Student: The target is the BRCT domain of DNA ligase from Stenotrophomonas maltophilia: IVAGPLDGQTVVLTGTLAQLTRDAAKERLEALGAKVSGSVSKKTSFVVAGTEAGSKLDKAQSLGVSVWDEDRLLAYLAEHE

The starting nanobody, numbered sequentially along its chain, is: EVQLLESGGGEVQPGGSLRLSCAASGFTFRDNSMSWYRQAPGKQREWVSTILYNGRTIYAESVKGRFTISRDNAKNTLYLQMSSLRAEDTAVYYCAKYEWRRYGSYLYIFDYWGQGTLVTVKP

A model of the two together, with the target as the first chain:
């Protein structure tokens, strides 16, 4: 079993991404070992927030969970794939 | 140590152009995506544009078609060519590099940026 760079990381996607569909973002994150979850909790490693992000962004902020915008996600993917 | 030094700012008339530069050192420049941000007085920092390490560029909607991000990997330099400048573009411009650090079970993102360069678009 080969661990990817996001092994052990739990990610939540919210809002609309301009460069990627949510499914494409999920697939690429999972290929790097991430678990993509539907809800934000204290165990969430980071949230990727697009435009019109709703209550999941609010919850991430209230829990102190790191929030990445799409440009940070794209930079991460480009550098680690 | 990562160092980023922005230059090229100044005063310009509306509709004018400026080219900003960011000299980078302390990391393997060609392997890193680079971004420009700006901050107007009293406002939050705003993302402007990113060039990915593979050369793909993305822009904030407010600058698309007017600004061009580019890089010269041989000179370790990031550029922002700004055209059709408007009063709303007045800000301190920063170049930035992302770094991802794992601490325990958390993955942190840390931005490096320099002191910035001021762009003023006169009325």
């Amino acid at each position: 079993i080969v661990a990817g760079p996001l092994d052990g990381q739990t990610v939540v996607l919210t809002g609309t991404l301009a460069q990627l569909t949510r499914d494409a973002a999920k697939e690429r994150l999972e290929a790097l070992g991430a678990k993509v979850s539907g809800s934000v909790s204290k165990k969430t490693s980071f949230v990727v927030a697009g435009t019109e992000a709703g209550s999941k962004l609010d919850k991430a902020q209230s829990l102190g969970v790191s929030v990445w915008d799409e440009d940070r996600l794209l930079a991460y993917l480009a550098e680690h794939e | 140590e990562v160092q980023l030094l922005e230059s090229g700012g100044g005063e310009v008339q509306p509709g004018g152009s400026l080219r900003l530069s960011c000299a980078a050192s302390g990391f393997t420049f060609r392997d890193n995506s680079m971004s420009w941000y700006r901050q107007a007085p009293g406002k939050q920092r705003e993302w402007v544009s990113t060039i990915l390490y593979n050369g793909r560029t993305i822009y904030a909607e407010s600058v698309k078609g007017r600004f061009t991000i580019s890089r010269d990997n041989a000179k370790n330099t990031l550029y922002l060519q700004m055209s059709s400048l408007r009063a709303e573009d007045t800000a301190v411009y920063y170049c930035a590099k992302y770094e991802w650090r794992r601490y325990g079970s958390y993955l942190y993102i840390f931005d490096y940026w320099g002191q910035g360069t001021l762009v003023t678009v006169k009325p």

Tutor: All the structures and effects on binding here come from computation, not from measurement.

Student: What happens with glycine in place of the binder's Ser105 and arginine in place of Tyr106, both in CDR3?

Tutor: This mutant ranks higher than the start and becomes the baseline. Gly105 keeps serine's hydrogen bond to the target's Gln9, since that bond comes from the backbone. Tyr106 only grazes the target's Gln9 and Lys42, whereas Arg106 donates hydrogen bonds to the backbone of Lys42 and Thr44. The binder's Ile109 also gains contact with the target's Trp68. The changes come together, so neither can take the credit alone.

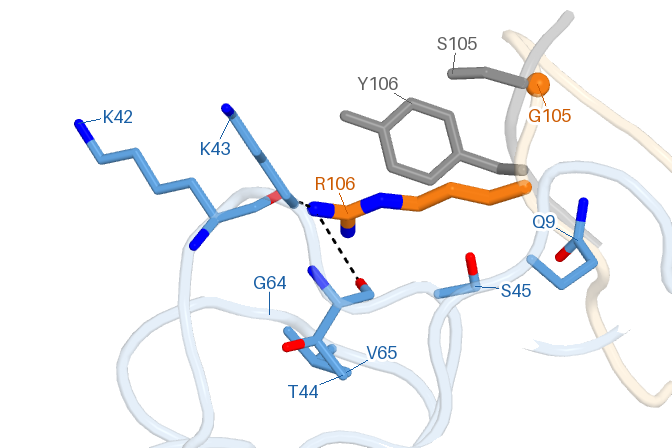
Glycine in place of Ser105 and arginine in place of Tyr106, with old side chains gray, new ones orange and target residues, including Gln9, Lys42 and Thr44, blue. Throughout, dashed lines are the polar contacts of just the one model drawn; the text follows the consensus of the predictions, so the two can differ.

Student: What about asparagine in place of Ser35 in CDR1, with arginine in place of Tyr53 in CDR2?

Tutor: The pair ranks lower and is not kept. Ser35 brushes the target's Asp71, while Asn35 finds no lasting contact. Tyr53 lies against the target's Ala78 and Glu79, but Arg53 retains only Glu79. Elsewhere, the binder's Ser33 gains packing against Glu79, and Ile109 loses the target's Trp68. The lost packing may outweigh the gain.

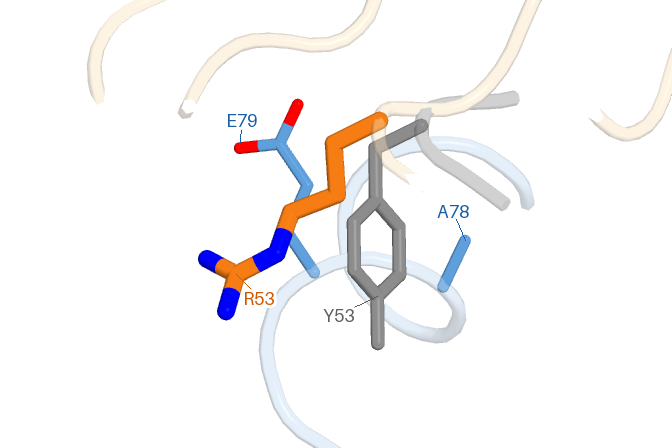
Arginine in place of Tyr53, beside the target's Ala78 and Glu79.

Student: And glutamate in place of Tyr53, with proline in place of Ile109 in CDR3?

Tutor: That is computed to be strongly unfavorable, and the binder has no reliable placement on the target. In the baseline, Tyr53 rests on the target's Ala78 and Glu79, and Ile109 on its Trp68 and Arg72. Glutamate might repel Glu79, and proline might distort CDR3, but their effects cannot be separated.

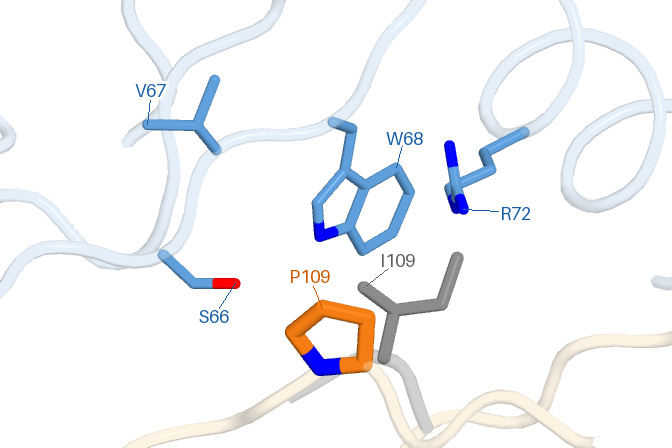
Proline in place of Ile109, overlaid on the baseline pose near the target's Ser66, Trp68 and Arg72.

Student: How does alanine in place of Tyr98 fare?

Tutor: It ranks far lower. This CDR3 tyrosine hydrogen-bonds to the target's Asp71 and lies against Arg72 and Ala75 on the same helix. The mutant has no convincing bound arrangement, plausibly because a methyl group can neither cover that surface nor supply the hydrogen bond.

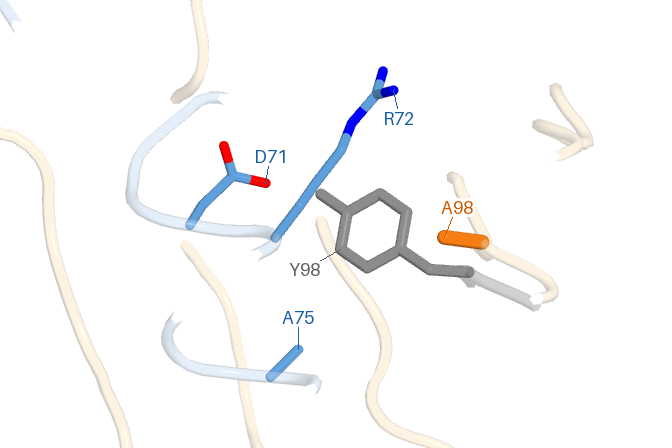
Alanine in place of Tyr98, with the target's Asp71, Arg72 and Ala75.

Student: What does glutamate in place of Ile109 do?

Tutor: The change is computed to be favorable, and Glu109 joins Gly105 and Arg106 in the baseline. Like isoleucine, glutamate packs against the target's Trp68 and Arg72, but it adds hydrogen bonds to Ser66 and Trp68. Its methylene groups appear to preserve the packing while its carboxylate accepts bonds that a hydrocarbon cannot.

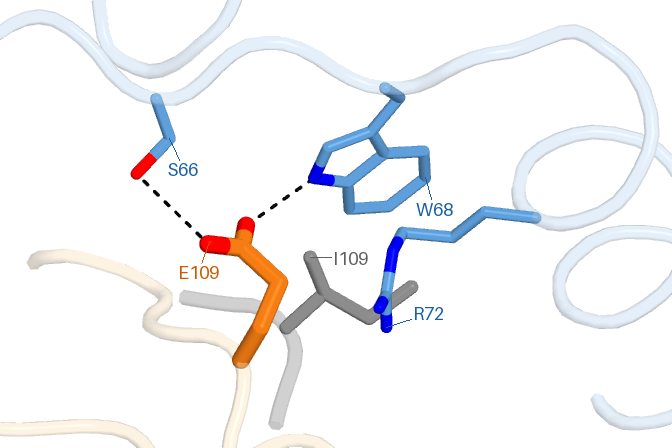
Glutamate in place of Ile109, among the target's Ser66, Trp68 and Arg72.

Student: Then what about aspartate in place of Glu109?

Tutor: Aspartate ranks lower, so glutamate stays. Asp109 still touches the target's Arg72 and even forms a salt bridge with it, but it loses the hydrogen bonds to Ser66 and Trp68 and the packing against Trp68. The binder's Arg106 gains a hydrogen bond to the target's Thr44 backbone, and Leu107 gains contact with the target's Gln9, without making up the difference. The charge is the same and the side chain is one carbon shorter, which suggests that reach matters.

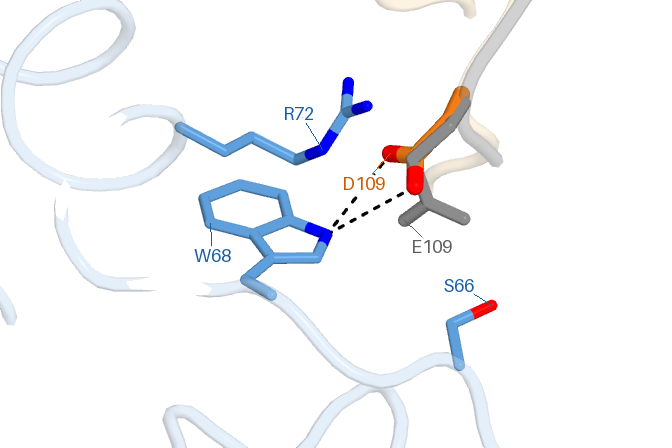
Aspartate in place of Glu109, with the target's Ser66, Trp68 and Arg72.

Student: Suppose the binder has arginine in place of Asp111.

Tutor: That mutant ranks far below the baseline. Asp111, in CDR3, forms a salt bridge with the target's Arg72, and with arginine there the complex cannot be modelled with confidence. The reversal removes an attraction and probably sets positive charges against each other.

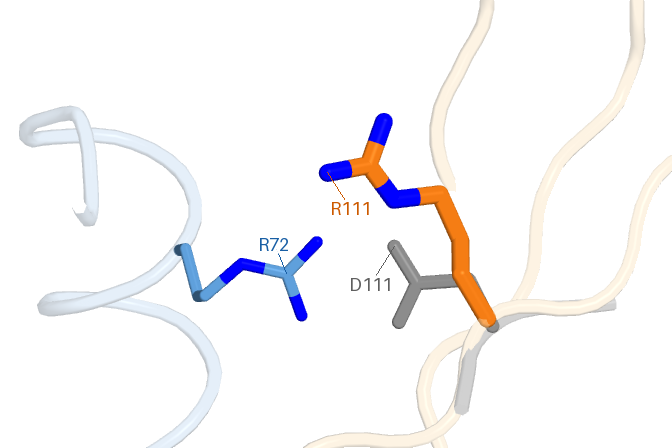
Arginine in place of Asp111, overlaid on the baseline pose beside the target's Arg72.

Student: What comes of glutamine in place of Trp100?

Tutor: It is computed to be very unfavorable. Trp100 extends from CDR3 across the target's Trp68, Arg72, Ala75, Tyr76 and His80. With glutamine, the binder's position becomes uncertain. A smaller, flexible amide is presumably a poor substitute for a broad ring on this largely aromatic patch.

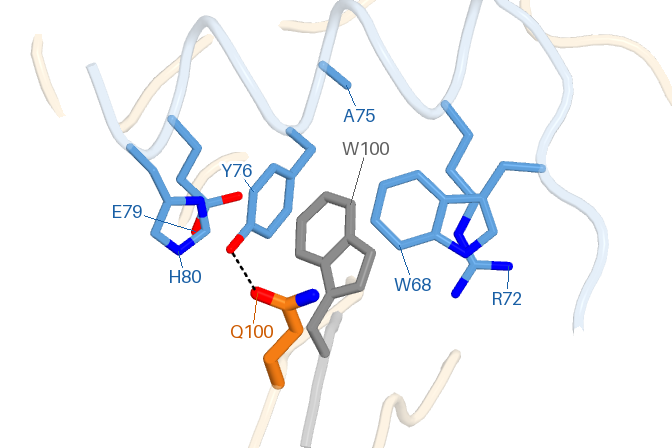
Glutamine in place of Trp100, with target residues including Trp68, Tyr76 and His80.

Student: And proline in place of Gly105?

Tutor: Proline ranks far lower. The backbone hydrogen bond to the target's Gln9 is present before and after, so the contacts do not explain the result. Proline's ring may strain a loop shape that both glycine and serine can adopt.

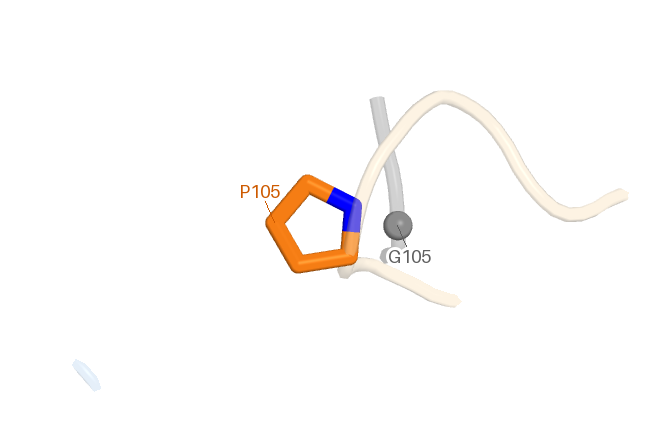
Proline in place of Gly105, with no target residue near enough to be drawn.

Student: How about arginine in place of Tyr98?

Tutor: This is computed to be highly unfavorable. Tyrosine's hydrogen bond to the target's Asp71 and its packing along Asp71, Arg72 and Ala75 give way to an ill-defined complex. Arginine could in principle pair with Asp71, but it lacks the aromatic ring and would sit near the positive Arg72. A nearby acid does not seem reason enough to add a base.

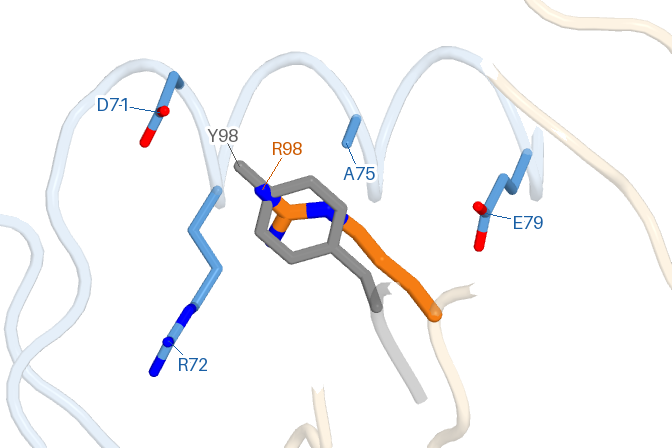
Arginine in place of Tyr98, near the target's Asp71, Arg72, Ala75 and Glu79.

Student: What is the result with arginine in place of Trp100?

Tutor: It ranks much lower, with no dependable docking. Arginine can stack on aromatic rings, but apparently cannot reproduce tryptophan's fit against the target's Trp68, Tyr76 and His80. It would also bring positive charge close to the target's Arg72.

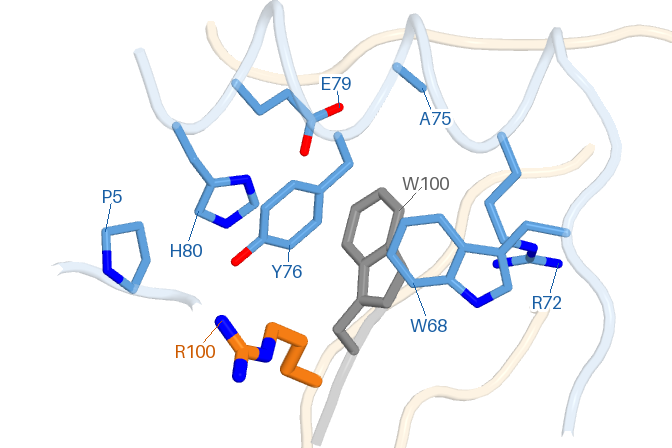
Arginine in place of Trp100, overlaid on the baseline pose by the target's Trp68, Arg72, Tyr76 and His80.

Student: What about serine in place of Asp111?

Tutor: Serine is computed to be strongly unfavorable. It cannot form aspartate's salt bridge to the target's Arg72, and no trustworthy complex emerges. Because a neutral residue also fares badly, repulsion is unlikely to be the whole story for arginine at this position. The salt bridge itself seems important.

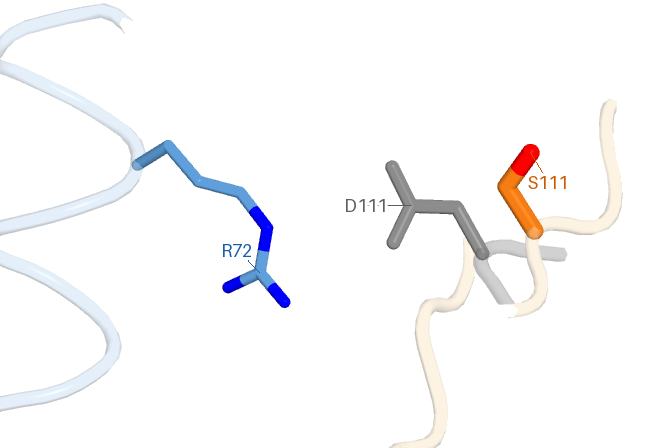
Serine in place of Asp111, next to the target's Arg72.

Student: How does the binder do with arginine in place of Asn32 in CDR1 and serine in place of Ile58 in CDR2?

Tutor: It ranks far lower, and its placement is unresolved. Asn32 only skims the target's Glu79, while Ile58 sits against the target's Gln19 and Asp71. Serine may give up that packing, or the bulky arginine may disturb CDR1. This mutant cannot tell us which.

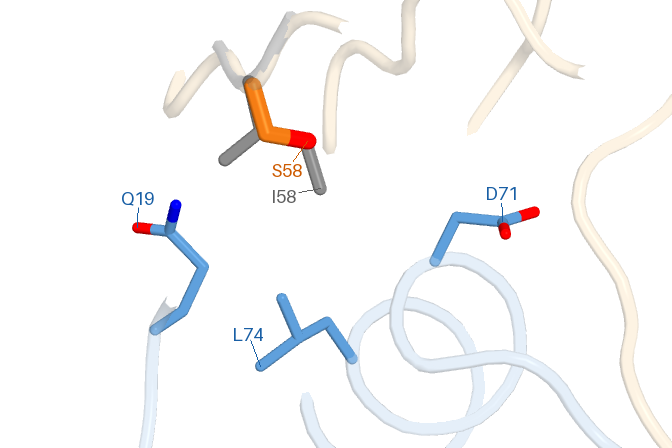
Serine in place of Ile58, overlaid on the baseline pose with the target's Gln19, Asp71 and Leu74.

Student: And histidine in place of Tyr98, together with threonine in place of Arg106?

Tutor: The combination is computed to be very unfavorable, leaving no credible bound structure. In this baseline, Arg106 has only glancing contact with the target's Gln9, Thr44 and Ser45, whereas Tyr98 is hydrogen-bonded to the target's Asp71 and packed along its helix. Histidine may be too short to do the same. That would fit the other Tyr98 mutants, although threonine could contribute too.

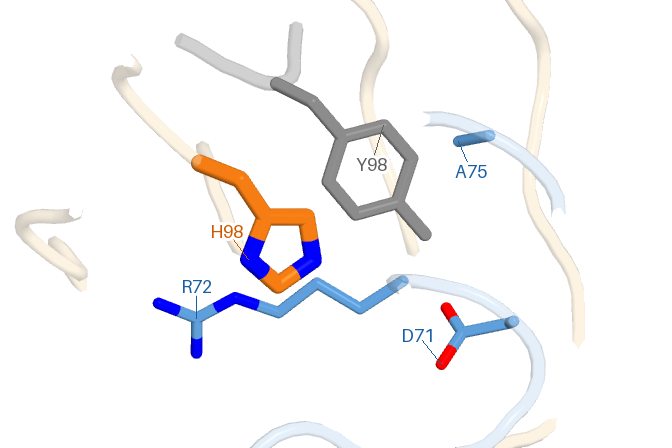
Histidine in place of Tyr98, with the target's Asp71, Arg72 and Ala75.

Student: What happens with serine in place of Tyr53?

Tutor: This mutant ranks higher and becomes the baseline. Just before the change, Tyr53 leans only on the target's Ala78. Ser53 instead hydrogen-bonds to that residue's backbone. A short side chain with a hydroxyl seems to suit a carbonyl near the end of a helix better than a large ring does.

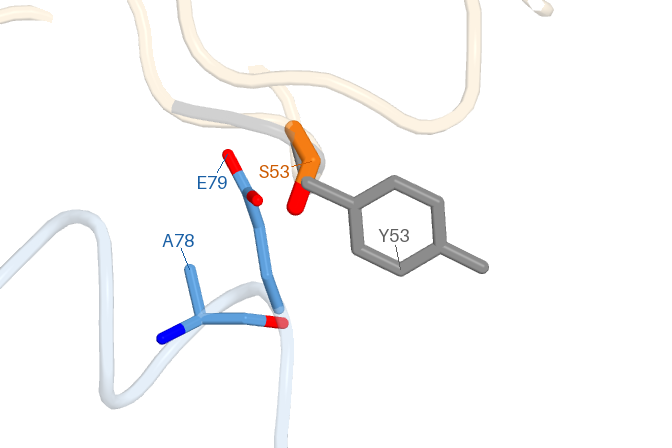
Serine in place of Tyr53, beside the target's Ala78 and Glu79.

Student: What about aspartate in place of Leu52, with arginine in place of Ser53?

Tutor: Together they rank far lower, and the binder finds no well-defined position. Leu52 covers the target's Leu74, Ala75 and Ala78, a nonpolar patch where burying a carboxylate should be costly. Arginine may also forfeit serine's hydrogen bond to the Ala78 backbone, so the blame cannot be assigned to either CDR2 change alone.

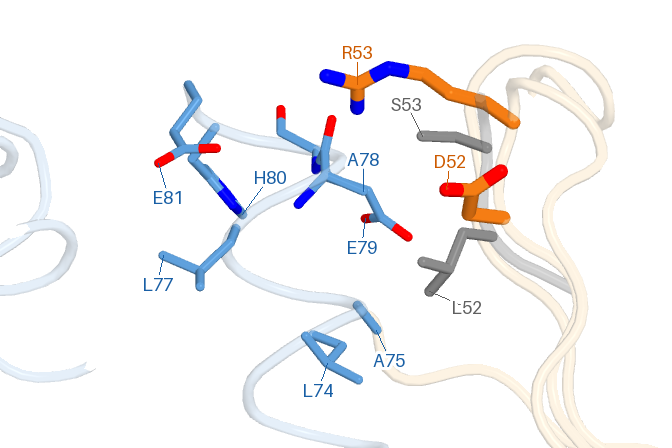
Aspartate in place of Leu52 and arginine in place of Ser53, overlaid on the baseline pose near the target's Leu74, Ala75, Ala78 and Glu79.

Student: With Ser53 in the baseline, how does arginine in place of Trp100 fare?

Tutor: Again it is computed to be strongly unfavorable. Tryptophan's packing against the target's Trp68, Arg72, Ala75, Tyr76 and His80 has no reliable counterpart in the mutant. The gain in CDR2 does not appear to make that ring dispensable.

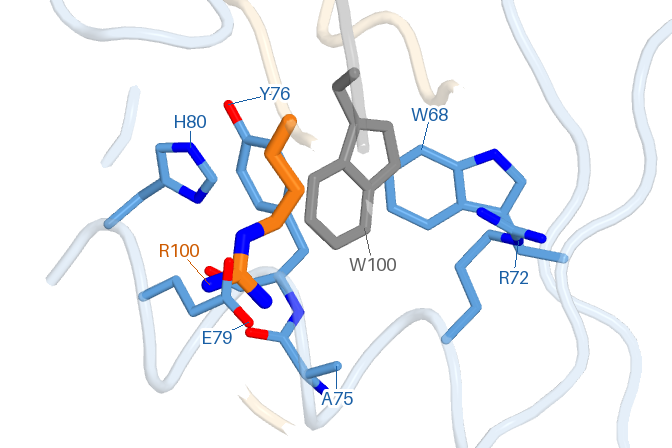
Arginine in place of Trp100, overlaid on the baseline pose with the target's Trp68, Arg72, Ala75, Tyr76 and His80.

Student: Which design comes out best overall?

Tutor: The one carrying Ser53, Gly105, Arg106 and Glu109. It ranks far higher than the start, and its interface is predicted with confidence. Its sequence is: EVQLLESGGGEVQPGGSLRLSCAASGFTFRDNSMSWYRQAPGKQREWVSTILSNGRTIYAESVKGRFTISRDNAKNTLYLQMSSLRAEDTAVYYCAKYEWRRYGGRLYEFDYWGQGTLVTVKP

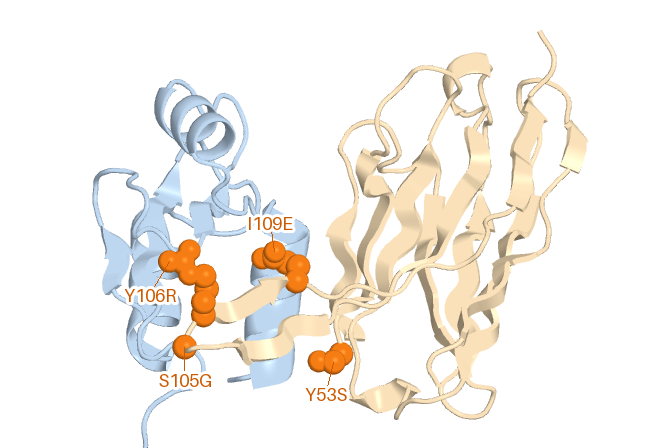
The whole final complex, with the target pale blue, the binder pale orange and the side chains that differ from the start as orange spheres.

Student: So what does this target want from a binder?

Tutor: The predictions favor large aromatic side chains against the target helix that runs from Asp71 to His80. The binder's Tyr98 supplies a ring and a hydrogen bond to Asp71, and Trp100 covers the patch around the target's Trp68 and Tyr76. They also favor acids near the target's Arg72: Asp111 for the salt bridge, and Glu109 with enough length to reach the target's Ser66 and Trp68.

In CDR2, the favored design has nonpolar Leu52 over the target's Leu74, Ala75 and Ala78, small polar Ser53 at the Ala78 backbone, and Ile58 against the target's Gln19 and Asp71. In CDR3, it has flexible Gly105 by the target's Gln9 and Arg106 reaching the target's Thr44 backbone. The evidence for Leu52, Ile58 and Arg106 comes only from paired changes.

The predictions argue against trading either central aromatic residue for a small, polar or positive one, removing the charge at binder position 111, shortening Glu109, or putting proline at position 105.